# Substitutions in a minibinder against an Enterococcus MazF family toxin

The target is a MazF family protein from Enterococcus, the toxin component of a toxin-antitoxin system.

Target sequence: MKMNKIVSMYVAYVGKPEGKRRPVLIIENSENEVLFYAITSKFEHKSEHIKKLYFHINDWQDSNLKKESWIDTGTLFVLSKEKIDFKYKDIGELSQKDLNRLEEFLKDRS

Starting binder sequence: LNYLIIYSYGFPRLVIRFMRSRLRANGGDPEVERALRAYERDPTFETFFALAKAFVRWYRRLQ

Modelled complex:
Amino acid sequence: MKMNKIVSMYVAYVGKPEGKRRPVLIIENSENEVLFYAITSKFEHKSEHIKKLYFHINDWQDSNLKKESWIDTGTLFVLSKEKIDFKYKDIGELSQKDLNRLEEFLKDRS
Amino acid sequence: LNYLIIYSYGFPRLVIRFMRSRLRANGGDPEVERALRAYERDPTFETFFALAKAFVRWYRRLQ
């Protein structure tokens, strides 16, 4: 299973009344659940501890993202597919170089 | 979308505290507790993903 698919989906946080549509990286899309990280263009104002968890997407234009973007690897979303339709709109894919870099990034952080 | 679980970043103890709070409030679960201890012993992205899946599967059954 490849962690390269970028989609737009509605994301809501537990305990918050509203969510928003944002790009996400699909980590795993199985029969029972979807694991994903959020993608953001907001990086500059994060603390240094948080910035260490943000992965820069080098080839973001090839991935069909509209801005320079980062993957927030510090927050894993898990969506249960039970009783709900998983809805998303395709955006693009990480380049192979960015996918390789992300895999190393996750290993080093572990 | 009935439920999304959001795991805080940068502070693994916050994630652990949240999951333990939910376990205490709901009678615990041996599979989640095993996955939680495995993550604490060996904090890798693989053990984290396994923990996240176990927790969501259990917590959804409570709903």
């Amino acid at each position: 299973m490849k962690m390269n698919k970028i989609v737009s989906m509605y994301v809501a946080y537990v305990g918050k009344p509203e969510g928003k549509r944002r790009p996400v990286l699909i980590i795993e899309n199985s029969e029972n659940e979807v694991l994903f990280y959020a993608i953001t263009s907001k990086f500059e104002h994060k603390s240094e501890h948080i910035k260490k968890l943000y992965f820069h997407i080098n080839d973001w234009q090839d991935s069909n993202l509209k801005k320079e973007s980062w993957i927030d690897t510090g927050t894993l979303f898990v969506l249960s597919k039970e009783k709900i339709d998983f809805k998303y709109k395709d955006i693009g894919e990480l380049s192979q170089k960015d996918l390789n870099r992300l895999e190393e990034f996750l290993k080093d952080r572990s | 979308l009935n439920y999304l679980i959001i795991y805080s970043y940068g502070f693994p103890r916050l994630v652990i505290r949240f999951m333990r709070s939910r376990l205490r409030a709901n009678g615990g679960d041996p599979e989640v507790e095993r996955a939680l201890r495995a993550y604490e012993r060996d904090p890798t992205f693989e053990t984290f993903f396994a923990l996240a899946k176990a927790f969501v599967r259990w917590y959804r059954r409570l709903q």

Nothing here is measured in a lab: every structure and every effect on binding is a computed prediction.

## F45P

Within the binder, the F45P substitution increases predicted affinity for the target. Binder Phe45, at the start of helix 3, rests against target Leu106 and Lys107 and makes a backbone hydrogen bond to Ser110. Proline keeps the packing but loses that bond, and binder Thr44 also leaves Ser110. Lost contacts don't explain a gain, but proline often suits the first turn of a helix and may steady this one. The mutant becomes the parent sequence.

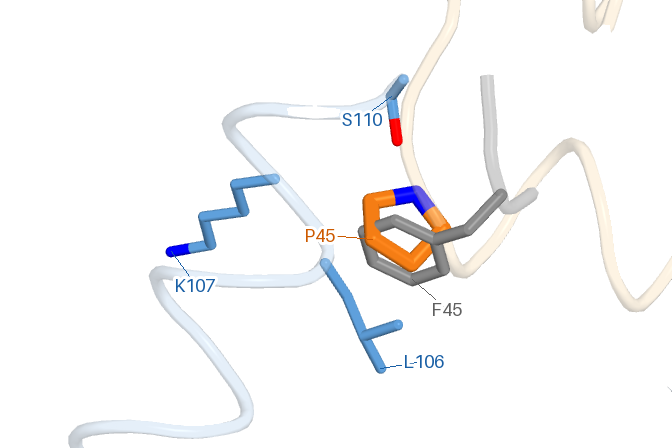
F45P beside target Leu106, Lys107 and Ser110, with the old side chain gray, the new one orange and target residues blue. These views use one predicted model apiece and draw its polar contacts as dashes; only those that persist from model to model count as bonds in the text.

## G10D

If the parent sequence is edited by G10D, it is expected to bind far less strongly. Binder Gly10, in a loop, only grazes target Leu53, and with aspartate the binder cannot be placed reliably. The loop may need glycine's backbone freedom, or may not tolerate a charge so near leucine. Gly10 stays.

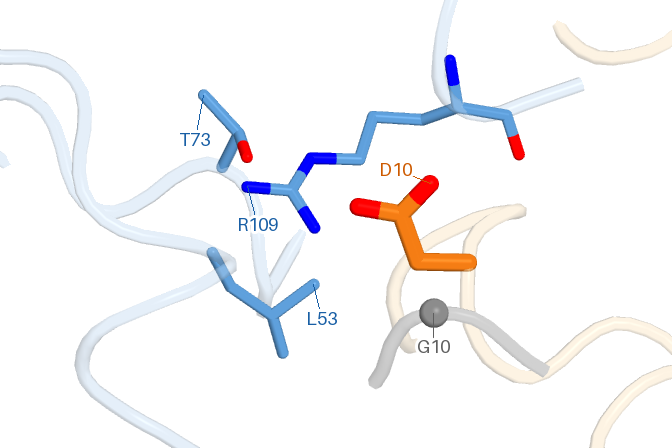
G10D with target Leu53, Thr73 and Arg109.

## N2R, I5A and Y9Q

When N2R, I5A and Y9Q are introduced together, predicted binding improves. Binder Asn2 pairs its backbone with target Ser80, whereas Arg2 only brushes Leu79, Ser80 and Ile84. In the binder's strand, Ala5 meets target Phe77 as isoleucine does. In the following loop, Gln9 keeps the tyrosine's contact with target Leu53 but loses Ile50. The contacts offer no clear reason for the gain, and no single substitution can be credited. All three carry forward.

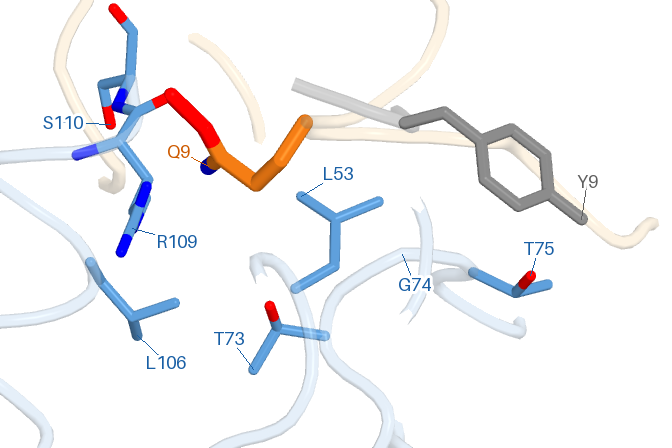
Y9Q among target residues including Leu53, Gly74 and Arg109.

## V56A

V56A gives a better predicted binder. In binder helix 3, both valine and alanine lie against target Val78. Elsewhere, binder Tyr3 and Ser8 lose hydrogen bonds to the backbones of target Ala12 and Gly74, and binder Ala5 comes off target Phe77. One possible reading is that a smaller side chain lets the helix settle more comfortably over Val78, outweighing those losses. Ala56 joins the parent sequence.

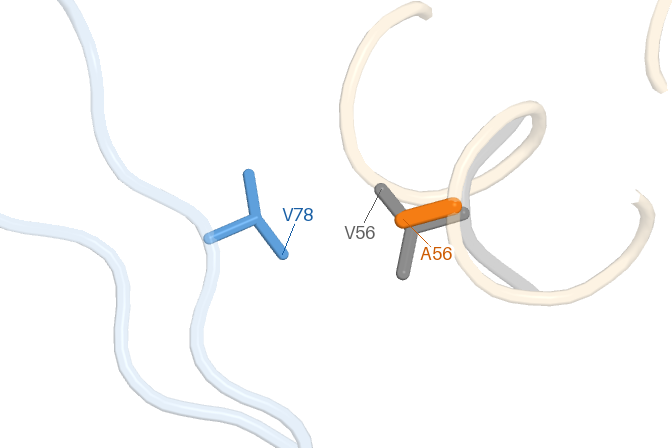
V56A next to target Val78.

## Y7Q, P43E and A56I

Together, Y7Q, P43E and A56I decrease the binder's computed affinity. Binder Tyr7, in the strand, pairs its backbone with target Leu76 and leans on Val78; glutamine trades both for contact with Thr75. Binder loop position 43 skims target Ser110 either way, while Ile56 reaches target Ser80 as well as Val78.

Binder Ala5 and Ser8 regain target Phe77 and Gly74, and Gln9 adds a backbone hydrogen bond to target His49, but binder Lys53 leaves target Glu33. Renewed bulk at 56 is a plausible cost, though it isn't isolated. The parent sequence stays.

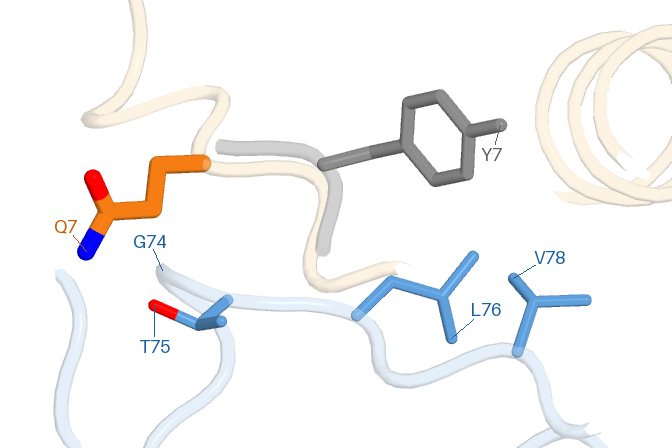
Y7Q with target Gly74, Thr75, Leu76 and Val78.

## S8N

With S8N, the binder is predicted to hold the target far less strongly. Binder Ser8, in the loop after the strand, makes only glancing contact with target Gly74 and Thr75, yet the asparagine mutant has no dependable binding position. Such light contacts don't explain so large a drop. The substitution is left out of this parent sequence.

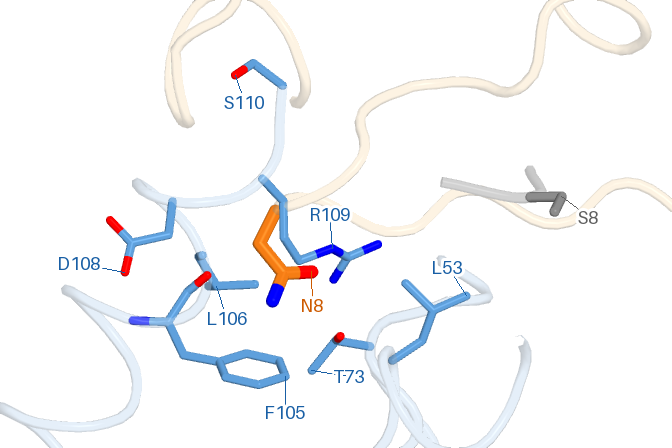
S8N overlaid on the earlier design's pose, with target residues including Leu53, Thr73 and Arg109.

## F11M

When F11M enters the parent sequence, modelled binding declines. Binder Phe11, a loop residue, sits against target His49, which methionine hardly reaches. A flat aromatic ring probably matches the histidine better than a flexible chain does. Binder Ser8 recovers its backbone bond to target Gly74, but that does not make up the difference, and Phe11 is retained.

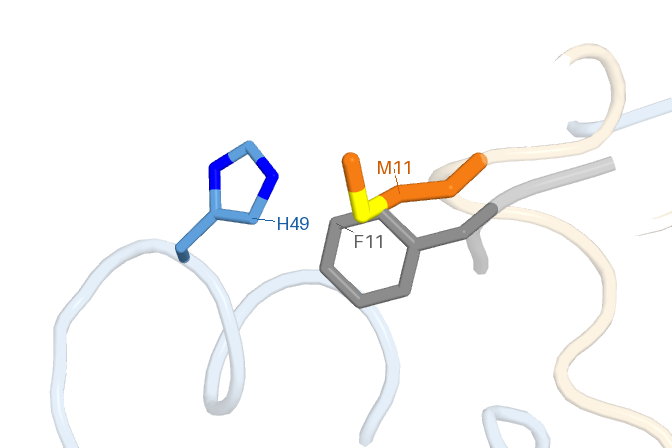
F11M beside target His49.

## P45F

P45F makes a far worse binder in the prediction. Restoring phenylalanine to binder helix 3 keeps the packing on target Leu106 and Lys107 and brings back the backbone hydrogen bond to Ser110. Proline is thus preferred in both directions of the swap despite lacking that bond, which suggests that local shape or rigidity matters more here. Pro45 stays.

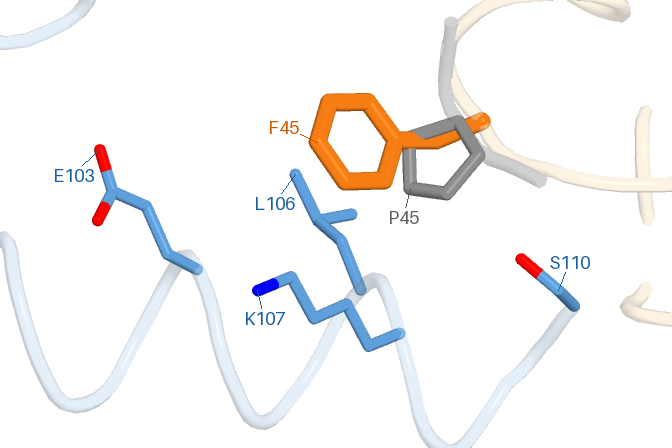
P45F with target Glu103, Leu106, Lys107 and Ser110.

## D42N

The D42N substitution leaves predicted affinity about the same. Neither aspartate nor asparagine at this binder loop position keeps any lasting contact with the target, so removing the charge presumably changes little at the interface. The parent sequence keeps Asp42.

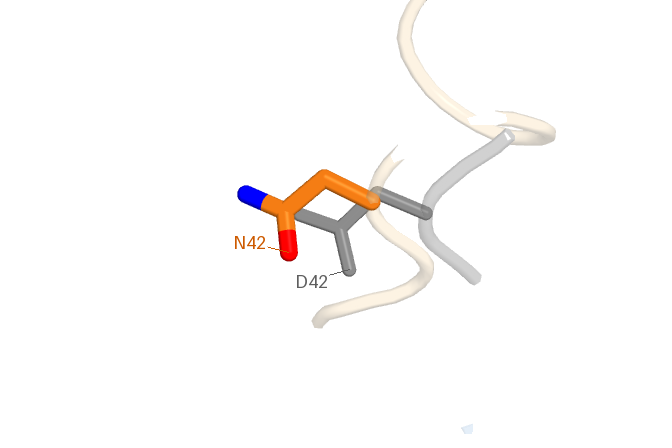
D42N, with no target residue near enough to be drawn.

## Y3R

If the binder carries Y3R, it is expected to bind less strongly. Both residues at this strand position pair their backbone with target Ser80, and arginine also packs against it, so no lost contact accounts for the decline. Tyrosine may simply support the strand better than a flexible, charged side chain. Tyr3 remains.

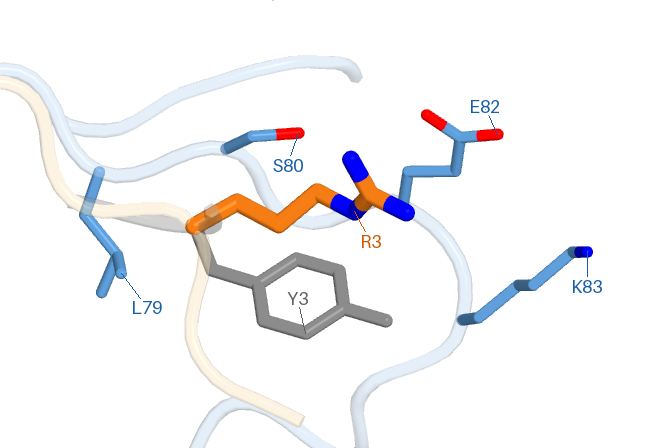
Y3R with target Leu79, Ser80, Glu82 and Lys83.

## Y7L

When Y7L is introduced, computed binding holds roughly steady. Binder Tyr7's backbone bond to target Leu76 and its packing on Val78 give way to faint contact with Gly74 and Thr75. Those interactions appear dispensable when another hydrophobic residue fills this strand position. With no clear gain, the substitution is not carried forward.

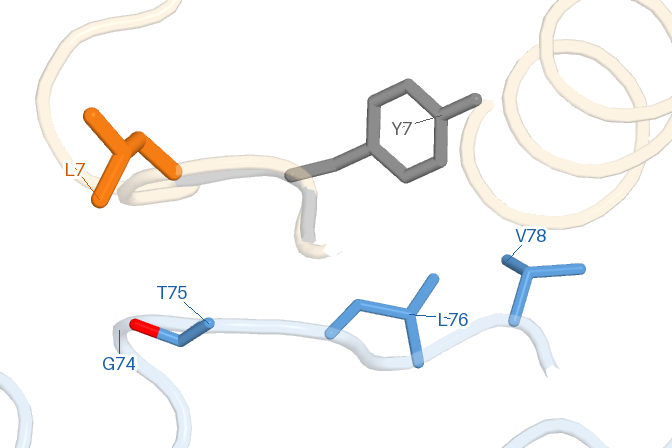
Y7L alongside target Gly74, Thr75, Leu76 and Val78.

## K53Q

K53Q yields a far worse predicted binder. From helix 3, binder Lys53 lies against target Glu28, Glu33 and Leu35 and forms a salt bridge with Glu28. Lysine suits this spot, offering a hydrocarbon stem to the leucine and a positive tip to the acidic patch. With shorter, neutral glutamine, no convincing complex emerges, probably because that match is lost. Lys53 stays.

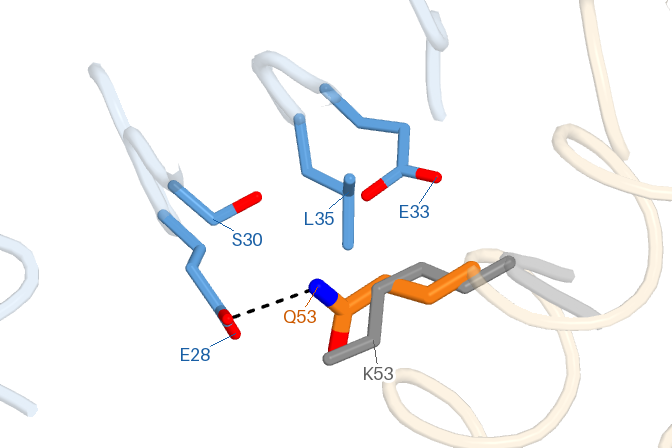
K53Q with target Glu28, Ser30, Glu33 and Leu35.

## Y7L, A52R and R57F

Combined, Y7L, A52R and R57F sharply decrease modelled affinity, and the binder's placement becomes uncertain. Y7L alone is about neutral, which points toward the helix 3 substitutions. Binder Ala52 sits just within reach of target Leu76 and Val78, a hydrophobic spot that may not accept a long, charged arginine. Binder Arg57 forms a salt bridge with target Glu33, which phenylalanine cannot make. Either or both could be responsible, and the mutant is dropped.

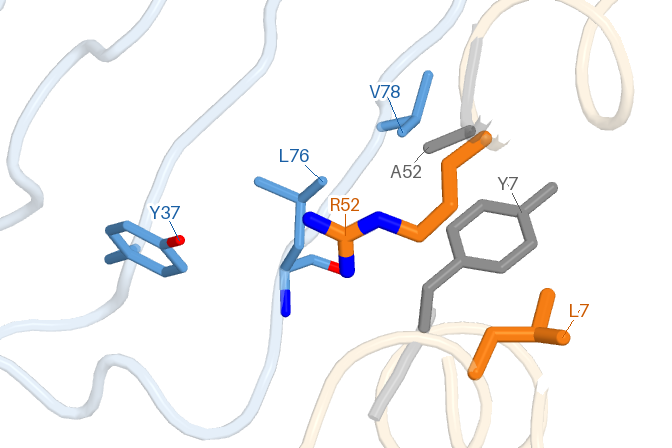
Y7L and A52R overlaid on the earlier design's pose, with target Tyr37, Leu76 and Val78.

## F49R

Edited by F49R, the binder is predicted to bind far less strongly. Binder Phe49, in helix 3, nestles against target Ile27, Leu35 and Leu76. Arginine would bring a charge into this hydrophobic patch, a likely reason the mutant has no well-defined docking arrangement. Phe49 is kept.

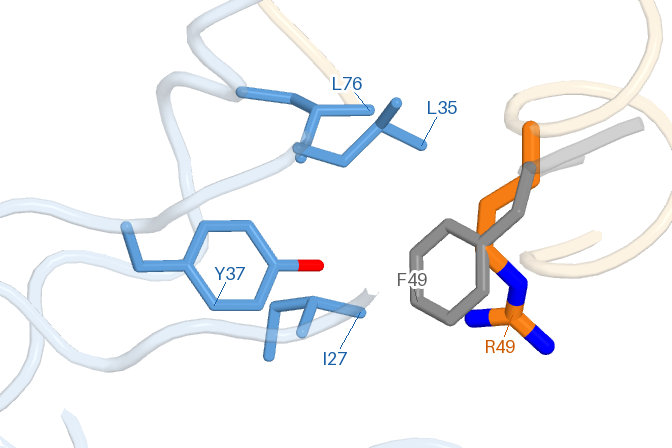
F49R among target Ile27, Leu35, Tyr37 and Leu76.

## S8N, I16V and A50E

When S8N, I16V and A50E go into the parent sequence, predicted binding improves greatly. Where binder Ser8 only grazes the target, Asn8 pairs its backbone with target Gly74 and makes a backbone hydrogen bond to Arg109. Binder Arg2 also gains backbone pairing with target Ser80, and Ala5 returns to target Phe77. Position 16, in binder helix 1, has no stable target contact before or after. In helix 3, Glu50 replaces an alanine with no lasting contact and sits near target Glu28, a pairing of like charges that would normally be unfavorable.

S8N alone is strongly harmful in the same parent sequence, so its effect evidently depends on one or both companions. They may shift the binder so that both ends of its strand engage, but none can be credited separately. All three carry forward.

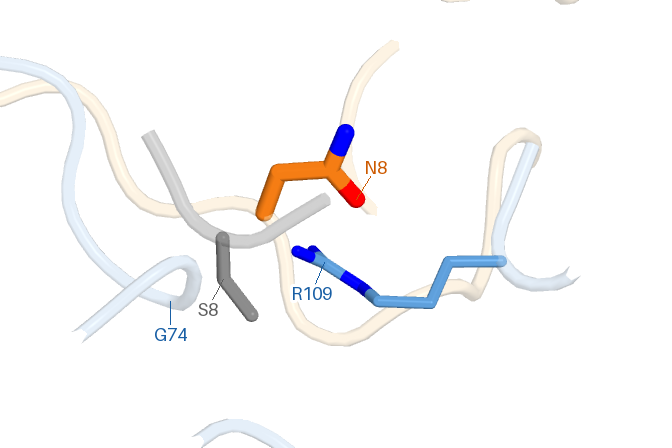
S8N with target Gly74 and Arg109, the old binder overlaid on the new pose.

## Y3M, Q9H and A56W

Y3M, Q9H and A56W produce a far worse computed binder. Binder Met3 keeps the tyrosine's contacts with target Phe77 and Leu79 and adds Phe36. Binder Gln9 hydrogen bonds to target His49 and packs against it and Leu53, whereas histidine only skims Ile50, Leu53 and Gly74. Binder Trp56 extends beyond target Val78 to Ser80. Losing the glutamine's interactions and crowding position 56 are both plausible causes. None of the three is kept.

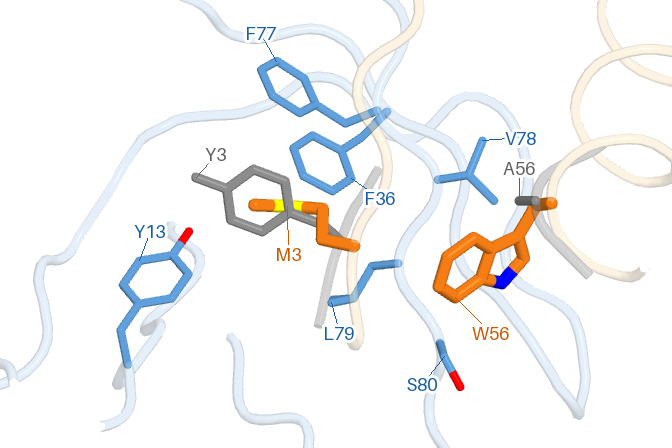
Y3M and A56W with target residues including Phe36, Phe77, Val78, Leu79 and Ser80.

## N8A, Q9E and F49R

Within the binder, N8A, Q9E and F49R greatly decrease predicted affinity, leaving no trustworthy bound structure. The mutant alters the loop residues that meet target Gly74, Arg109, His49 and Leu53, and removes the ring that covers target Ile27, Leu35 and Leu76. F49R alone is similarly damaging in the earlier parent sequence and may suffice here, so little can be concluded about the loop substitutions. The parent sequence is unchanged.

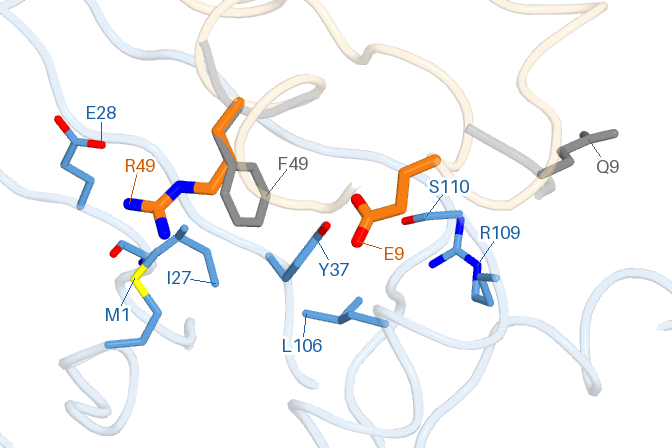
Q9E and F49R overlaid on the earlier design's pose, with target residues including Ile27, Glu28, Tyr37 and Arg109.

## A5Q, N8T and P45T

If the binder takes A5Q, N8T and P45T, it is expected to bind far less strongly. Binder Gln5 keeps target Phe77 and adds Tyr13 and Thr75. Thr8 retains backbone pairing with target Gly74 but loses the bond to Arg109. Thr45 gives up proline's packing on target Leu106 and Lys107, only brushing Leu106 and Ser110. Binder Arg2 and Tyr7 also lose their links to target Ser80 and Thr75. Both strand and helix seem to loosen, though the causes can't be separated. The mutant is discarded.

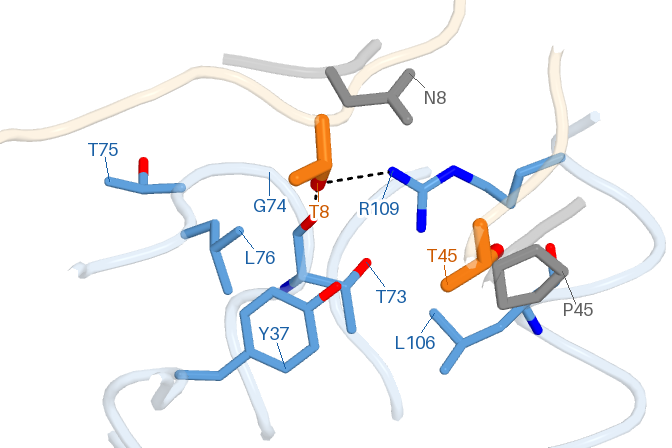
N8T and P45T with target residues including Gly74, Thr75, Leu106 and Arg109.

## L4M

When L4M is introduced, modelled binding stays about level. Leucine and methionine at this binder strand position make the same backbone hydrogen bond with target Val78, which probably explains why a similar side chain is tolerated. Binder Pro43 gains a backbone hydrogen bond to target Ser110 without clear benefit. Leu4 stays.

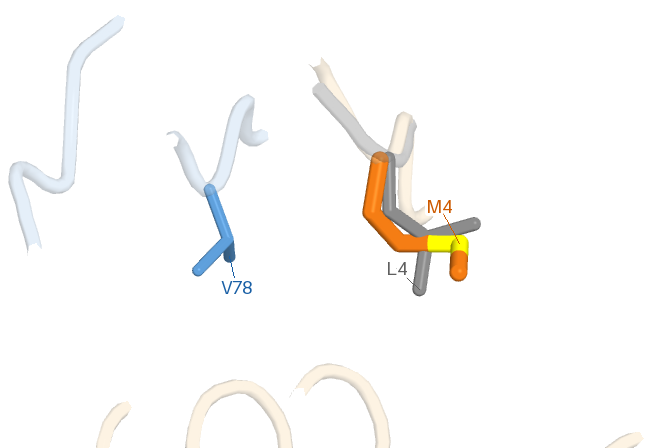
L4M next to target Val78.

## The resulting design and what the predictions favor

The best design carries N2R, I5A, S8N, Y9Q, I16V, F45P, A50E and V56A. It is predicted to bind far better than the starting binder, with a confidently modelled interface.

Final binder sequence: LRYLAIYNQGFPRLVVRFMRSRLRANGGDPEVERALRAYERDPTPETFFELAKAFARWYRRLQ

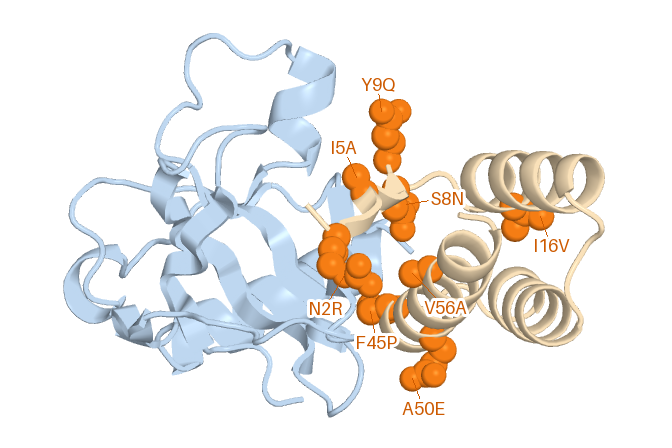
The whole final complex, with the target pale blue, the binder pale orange and side chains that differ from the start as orange spheres.

The predictions favor a binder that lays a strand along the target, with the backbones of binder positions 2, 4, 6 and 8 pairing with target Ser80, Val78, Leu76 and Gly74. Binder Tyr3 and Ala5 cover target Phe77, and positions 4 and 7 tolerate the hydrophobic swaps tried. In the adjoining binder loop, Gly10 and aromatic Phe11 are preferred, and polar Gln9 meets target His49 and Leu53. Binder Asn8 is favored only in the company of Val16 and Glu50.

On binder helix 3, the predictions favor proline at 45 against target Leu106 and Lys107, a hydrophobic ring at 49 on target Ile27, Leu35 and Leu76, and a small residue at 56 over target Val78. Positive Lys53 pairs with target Glu28, and Arg57 with target Glu33, although Arg57 is never tested alone.

The binder changes to avoid are aspartate at 10, arginine at 3 or 49, a neutral residue at 53 and, less certainly, bulk at 52 or 56. Extra contacts alone are a poor guide, since several mutants add them and are still predicted to bind worse.